The target is a bacterial core-binding (CB) domain-containing protein.

Target sequence: MSTSINLKDGAAQYIEHLEAVGKKPSTVGTARRTMDLFVGHLGEGKEVAKILPVHVAGFFKSEAATTLNEKPRAKASILQIRRIVRSALVFWHEQGLLDNVPLPKTEKKFLEPRKDGKARAEANVQSADAQPEATTNTKQEVQE

Starting minibinder: SYYERALEKFLLEMLNEGHDTYDEDDLLDLYDDLVYEEFEYYDERIVRRVFYRTYYEWKRRNQ

Here is the predicted structure of the unmutated complex.
């Protein structure tokens, strides 16, 4: 896709999306803080379309994503930072701002359905082609 | 058991790191997915049992 926006604006779009779909204030707040870290690491002017897997891997290994005030973050916090970034990348891809989801190899498995059939939390990794816009609340389509 | 103690510790770490602001269903979904990702062994019944036991005990202690 040739539409280009900088990362600052892309992050704002992602946060607005979370608000528009009704995410709770605490969820939005955590996502906003994570986007601030991601934007700070790559730079506000970085084009979203030019984000590569190596850039995402670099952020995941960065001090910003692994420490807080020079102290290590808890494992769960590190994992959540990564999940929020994956969710934003998927969102930007769905908006046509990315040609693909630029994840490192070690993270691509989280775009796949779980073997037990449960949905991924926050990433909400559904098949992009699975749901009609009219959304009859796909929960009514009983898997089995 | 070792598995249940590890699961309990993992949830307590989440709650102590500010994940206590999620409602119960959202927290369970996040917890379950992170456990699935992090632990080599996964047993849904045990994960749910440990979640509810640990979460409500934690809530009681922090009220």
């Amino acid at each position: 896709m040739s539409t280009s926006i900088n990362l600052k604006d892309g992050a704002a779009q992602y946060i607005e999306h979370l608000e528009a779909v009704g995410k709770k204030p605490s969820t939005v707040g955590t996502a906003r803080r994570t986007m601030d870290l991601f934007v700070g690491h790559l730079g506000e002017g970085k084009e979203v379309a030019k984000i590569l897997p190596v850039h995402v891997a670099g952020f995941f290994k960065s001090e910003a994503a692994t420490t807080l005030n020079e102290k290590p973050r808890a494992k769960a916090s590190i994992l959540q930072i990564r999940r929020i970034v994956r969710s934003a990348l998927v969102f930007w891809h769905e908006q046509g701002l990315l040609d693909n989801v630029p994840l490192p190899k070690t993270e691509k498995k989280f775009l796949e359905p779980r073997k037990d059939g449960k949905a991924r939390a926050e990433a909400n990794v559904q098949s992009a082609d699975a749901q009609p816009e009219a959304t009859t609340n796909t929960k009514q389509e009983v898997q089995e | 058991s070792y598995y249940e103690r590890a699961l309990e510790k993992f949830l307590l770490e989440m709650l102590n790191e500010g994940h206590d602001t999620y409602d119960e269903d959202d927290l369970l979904d996040l917890y379950d997915d992170l456990v699935y990702e992090e632990f080599e062994y996964y047993d849904e019944r045990i994960v749910r049992r440990v979640f509810y036991r640990t979460y409500y005990e934690w809530k009681r202690r922090n009220q």

Every structure and effect reported here is a computed prediction, not a measurement.

## Step 1

With binder swaps F10→M, L30→I and Y42→F, the predicted grip on the target is looser. They sit in helix 1, helix 2 and a loop, respectively. Neither design docks reliably, so contacts offer no explanation. The starting design remains the parent, the best so far.

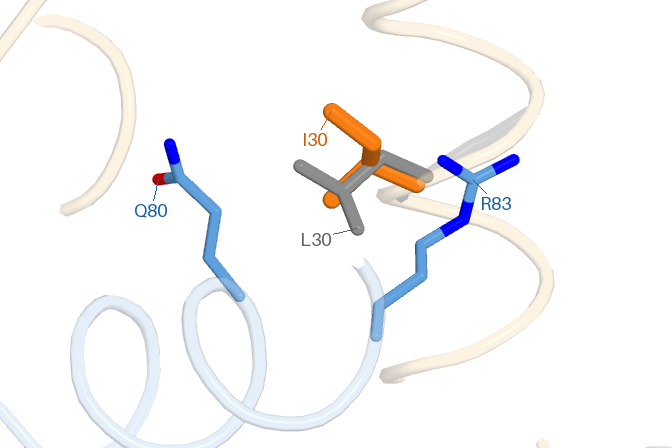
L30→I near target Q80 and R83, with the old side chain gray, the new orange and target residues blue. These views use one predicted model apiece and draw its polar contacts as dashes; the description keeps to bonds found in a majority of the models.

## Step 2

In the D33→E, E37→Q variant, the binder's modeled hold is about unchanged. Both helix 2 swaps are chemically mild, and the binder still has no settled placement. Neither is kept.

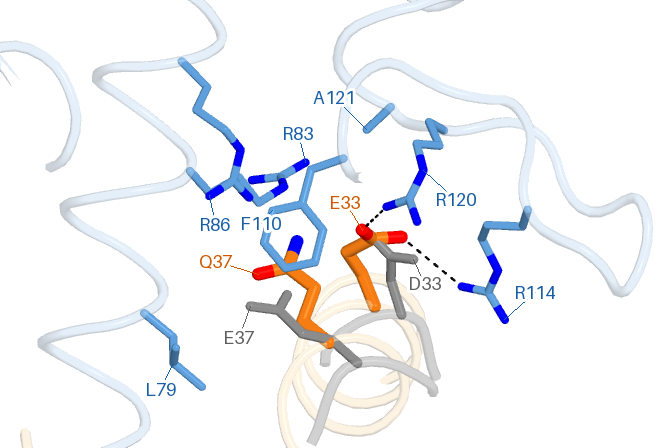
D33→E and E37→Q with target L79, R83, R86, F110 and R114.

## Step 3

If the binder takes on Y22→D and Y36→I, its engagement will likely be impaired. A loop and helix 2 each lose an aromatic ring, but without a dependable complex the cause is unclear. The parent stands.

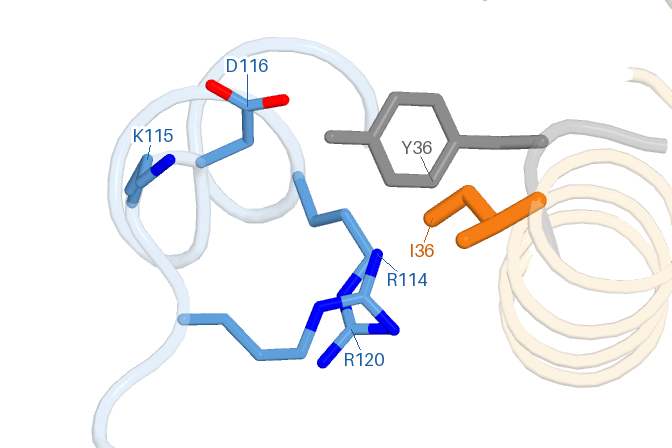
Y36→I with target R114, K115, D116 and R120.

## Step 4

Modeling suggests that, upon E17→K and D33→K, the binder loses affinity. Acids in helices 1 and 2 become bases, though docking remains too uncertain to identify any repulsion. Both swaps are dropped.

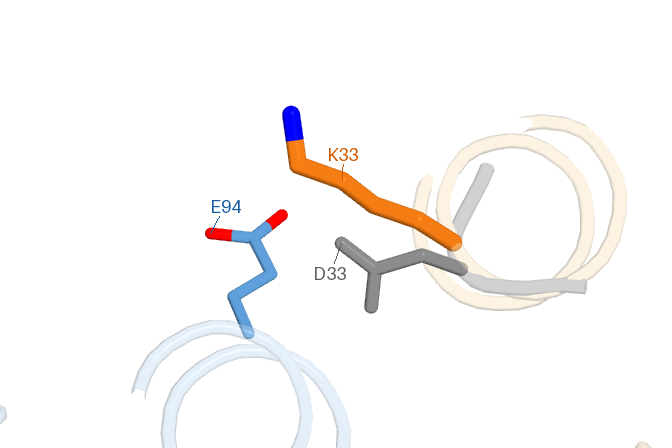
D33→K with target E94.

## Step 5

As for H19→F, D32→Q and E37→A, predicted binding improves. A credible complex appears: the binder's loop residue F19 rests on target A76, S77 and Q80. In helix 2, Q32 lies against and hydrogen-bonds to target R114, while A37 meets target F110.

Nonpolar side chains plausibly suit the surfaces around target A76 and F110 better than histidine and glutamate do, though no swap is tested alone. All three enter the new parent.

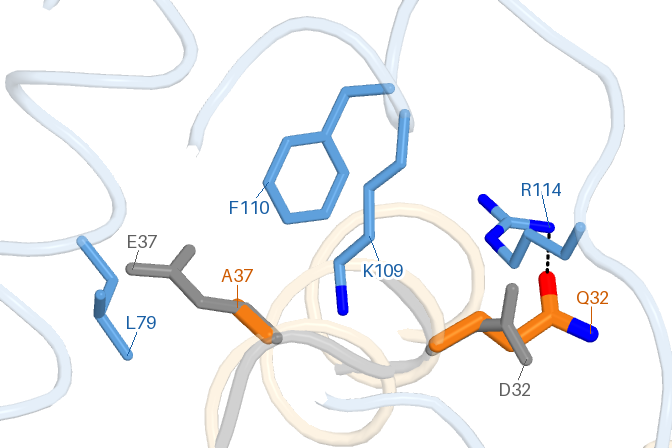
E37→A and D32→Q with target L79, K109, F110 and R114.

## Step 6

The Y3→M, F39→D variant's computed grip is looser than the parent's. Binder Y3 has no consistent partner, and F39 only grazes target A119 and R120, yet the variant no longer docks reliably. Such sparse contacts do not explain the loss. The parent stays.

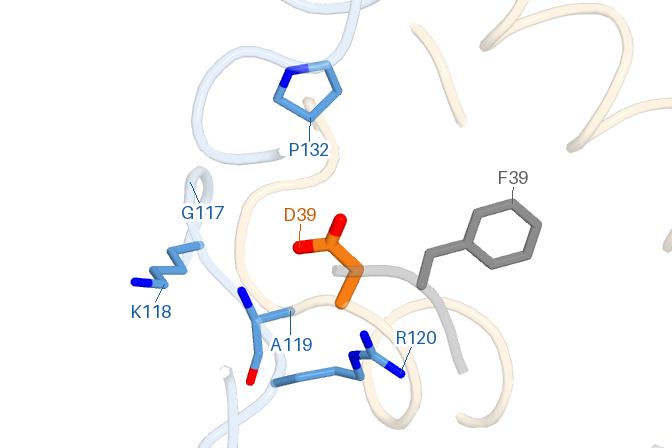
F39→D, overlaid on the parent complex, with target G117, K118, A119 and R120.

## Step 7

With E4→R and Y36→I, the binder's predicted hold is much weaker. The parent's Y36 nestles among target K109, F110, R114 and A119 and hydrogen-bonds to the backbone of target K115. Isoleucine has neither ring nor hydroxyl, which may be why a defined placement is lost. Removing binder E4's like-charge encounter with target E144 brings no rescue, and neither swap is kept.

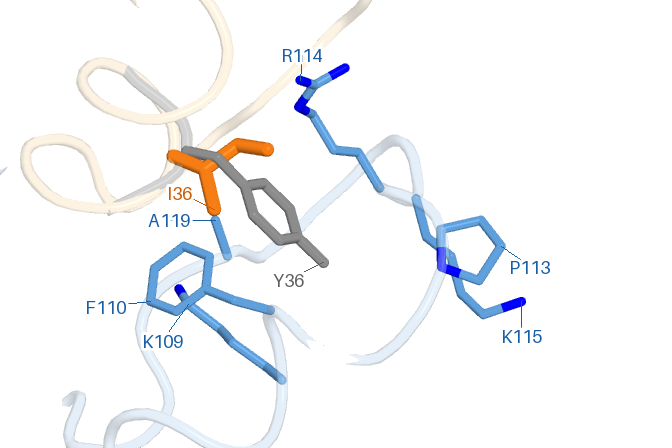
Y36→I, overlaid on the parent complex, with target K109, F110, R114, K115 and A119.

## Step 8

If the binder adopts D26→E and E38→D, its engagement will likely be greatly enhanced. Both helix 2 swaps keep the charge and alter the reach. The longer E26 retains a hydrogen bond to target T27 and adds contact with target K24. The shorter D38 keeps the salt bridge to target K75 and also meets target L79.

The binder shifts, and its Y22 gains target S26 and T30, while its Y36 and E40 lose some contact. A better overall fit may therefore explain the gain. This variant becomes the parent.

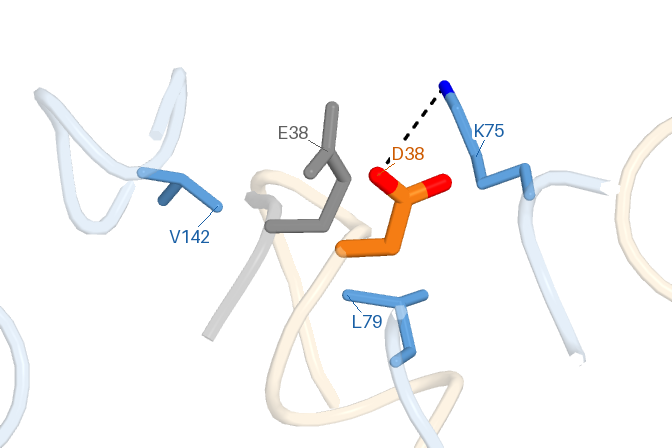
E38→D with target K75, L79 and V142.

## Step 9

Modeling suggests that L34→I and Y41→F cost the binder much of its affinity. I34 still touches target A76 and L79, but F41 loses the tyrosine's contact with target G117, and binder Y22 slips off target S26. Either the altered branching or the missing hydroxyl could be responsible. The parent stands.

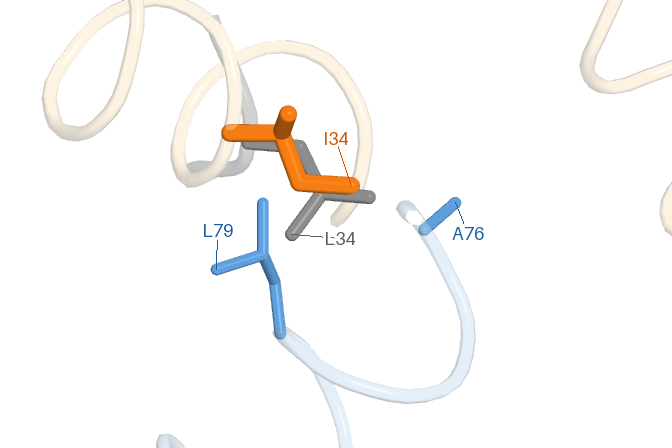
L34→I with target A76 and L79.

## Step 10

With D29→N and L34→F, computed binding improves greatly. F34 covers target A76 and L79, as leucine does, and extends to target Q80. N29 trades salt bridges with target R83 and R114 for a hydrogen bond to R114.

As the binder resettles, its Y36 regains target K109 and the K115 backbone, while its Y22 and E26 lose hydrogen bonds to target T30 and T27. The broader ring may fit the target helix better, but the swaps cannot be separated. Both carry forward.

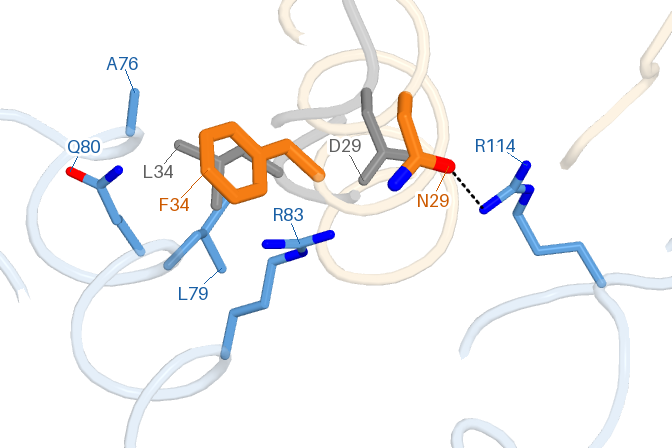
L34→F and D29→N with target A76, L79, Q80, R83 and R114.

## Step 11

The E26→H, F34→Y, E40→K variant's predicted grip is far looser. H26 gives up the salt bridge to target K24 and lies against target E144, while K40 loses a backbone hydrogen bond with target A119. Y34 keeps the ring's contacts and adds target R83. Losing two acids against a basic surface is a plausible cost, as is the added hydroxyl. None is kept.

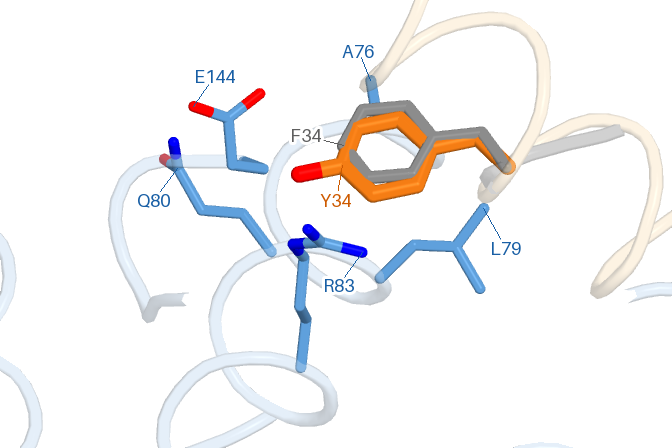
F34→Y with target A76, L79, Q80, R83 and E144.

## Step 12

In the A37→V, D38→K variant, the modeled hold is much weaker. Docking becomes uncertain. The parent's D38 pairs with target K75, so lysine probably turns attraction into repulsion, and valine may crowd target F110 where alanine fits. The parent stays.

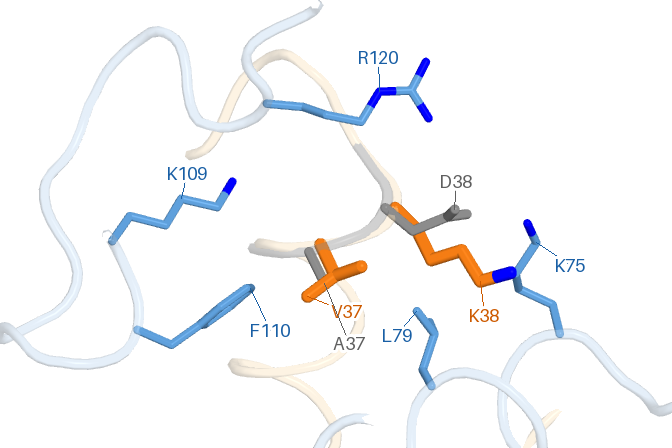
D38→K and A37→V, overlaid on the parent complex, with target K75, L79, K109, F110 and R120.

## Step 13

If the binder takes on S1→R and D23→Q, its engagement will likely be badly impaired. S1 only brushes target E141, and R1 finds no lasting partner. Q23 replaces a salt bridge to target K24 with a neutral hydrogen bond and packing, and the shifted binder loses contacts with target A119 and R120. The missing charge seems the likelier cause. Both swaps are dropped.

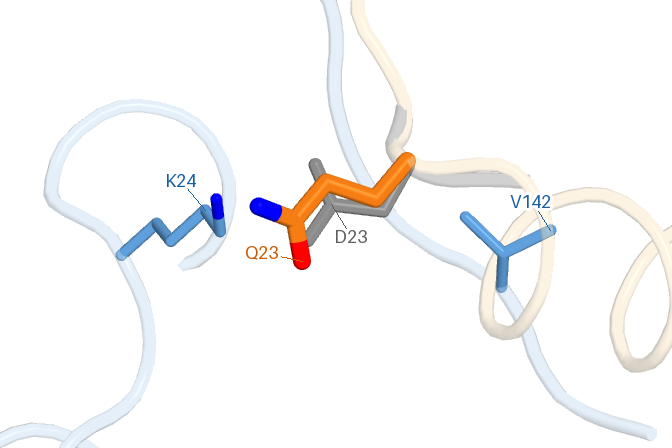
D23→Q with target K24 and V142.

## Step 14

Modeling suggests that, upon L30→G and F34→M, affinity falls sharply. Binder L30 leans on target R83, which glycine hardly reaches, and glycine may also destabilize helix 2. M34 keeps the ring's partners but is more flexible. New contacts around target K23, K24 and S26 do not compensate, and the parent stands.

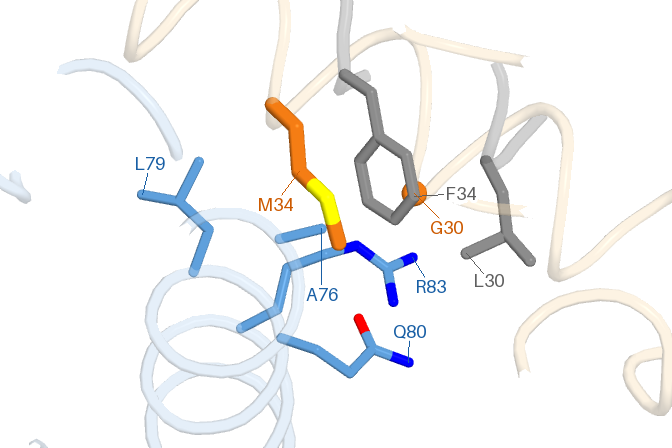
F34→M and L30→G with target A76, L79, Q80 and R83.

## Step 15

In the case of L30→E and F34→D, predicted binding suffers severely. Acids replace the binder's nonpolar contacts with target A76, L79, Q80 and R83, and no reliable complex forms. Despite the arginine, this patch appears to prefer hydrophobic cover. Neither swap is kept.

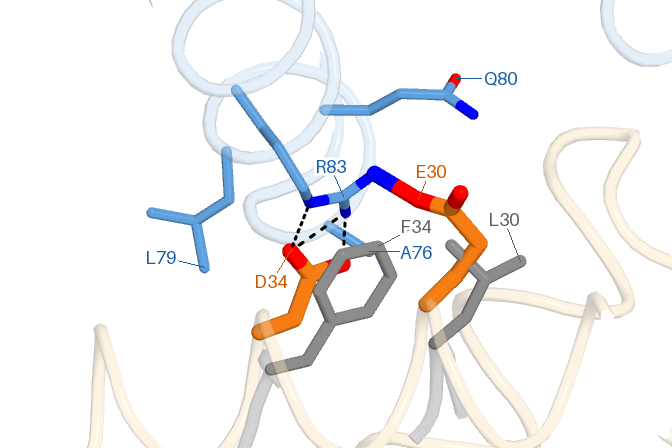
F34→D and L30→E with target A76, L79, Q80 and R83.

## Step 16

The Y41→S, D43→V variant's computed grip is far looser. Its placement is also uncertain. Serine is probably too small to replace binder Y41 against target G117 and K139. Valine removes an acid near target D116, but any relief is outweighed. The parent stays.

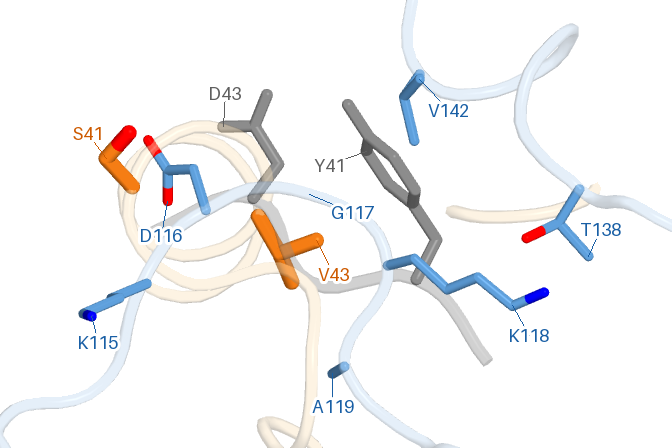
Y41→S and D43→V, overlaid on the parent complex, with target D116, G117, K118 and V142.

## Step 17

With F34→A and D43→S, the binder's expected hold is much weaker. A34 reaches only target A76, giving up L79 and Q80, and binder D38 also leaves target L79. S43 removes the like charge beside target D116, and hydrogen bonds to target T27 and T30 return, but the lost packing apparently matters more. Both swaps are dropped.

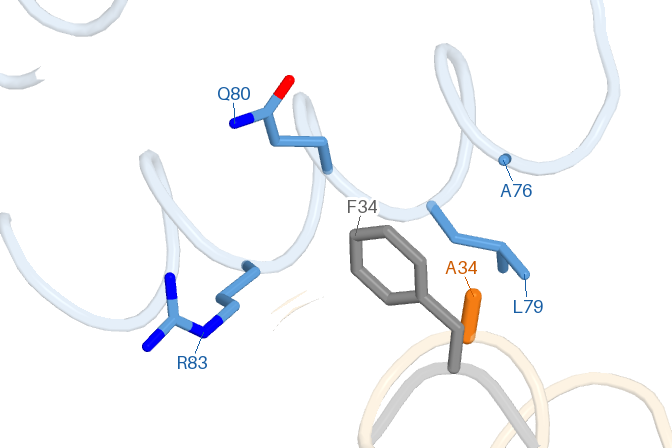
F34→A with target A76, L79, Q80 and R83.

## Step 18

If the binder adopts D23→E and Y36→E, its engagement will likely be severely impaired. The variant has no dependable placement. E23 retains the charge that pairs with target K24, so suspicion falls mainly on the lost ring against target K109, F110 and R114. The parent stands.

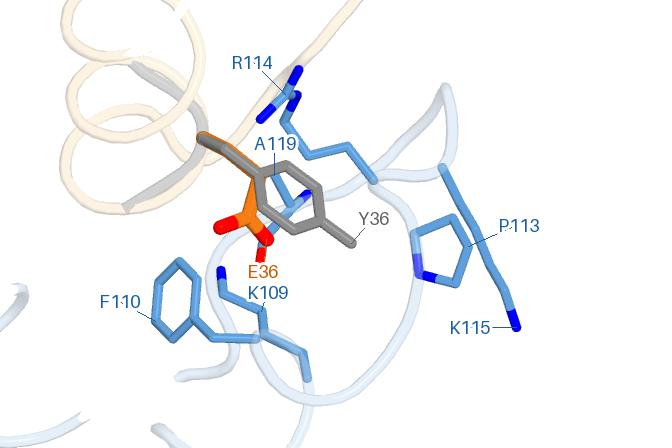
Y36→E, overlaid on the parent complex, with target K109, F110, R114 and K115.

## Step 19

Modeling suggests that, upon Y3→F and Y36→H, the binder loses much of its affinity. Docking again becomes unreliable. Binder Y3 has no regular target contact, which points toward position 36: histidine may be too short and polar to fill the site and reach the target's K115 backbone. Neither swap is kept.

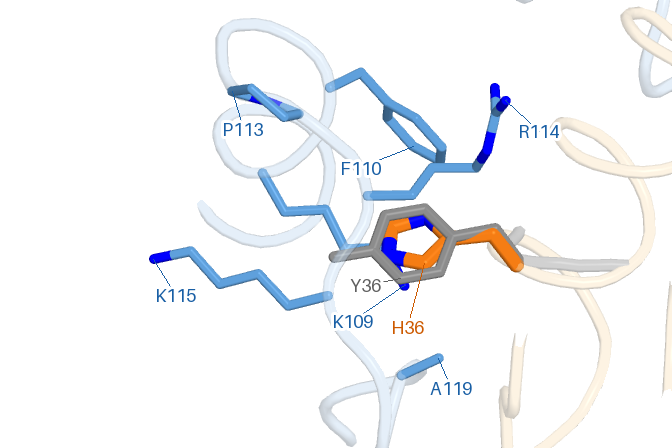
Y36→H, overlaid on the parent complex, with target K109, F110, R114 and K115.

## What the target wants

The best design comes from step 10 and is predicted to bind far better than the start. It carries H19→F, D26→E, D29→N, D32→Q, L34→F, E37→A and E38→D.

Final sequence: SYYERALEKFLLEMLNEGFDTYDEDELLNLYQDFVYADFEYYDERIVRRVFYRTYYEWKRRNQ

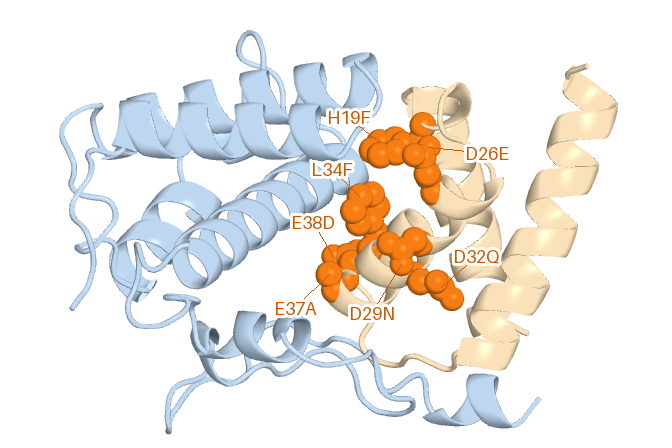
The final complex, with the target pale blue, the binder pale orange and side chains changed from the start as orange spheres.

The predictions favor an interface built on binder helix 2, though every step combines swaps, so individual roles are inferred. Its nonpolar core is F34 against target A76, L79 and Q80, supported by the binder's F19 and L30. Binder Y36 and a small A37 cover target F110, and Y41 adds a ring against target G117.

Around this core, the predictions favor binder acids at 23 and 26 for target K24, at 33 for target R83 and R114, and a short one at 38 for target K75. Neutral amides at binder positions 29 and 32 hydrogen-bond to target R114.

They disfavor replacing the binder's Y36 or Y41, shrinking or charging its positions 30 and 34, and neutralizing or reversing the acids that face target K24 and K75.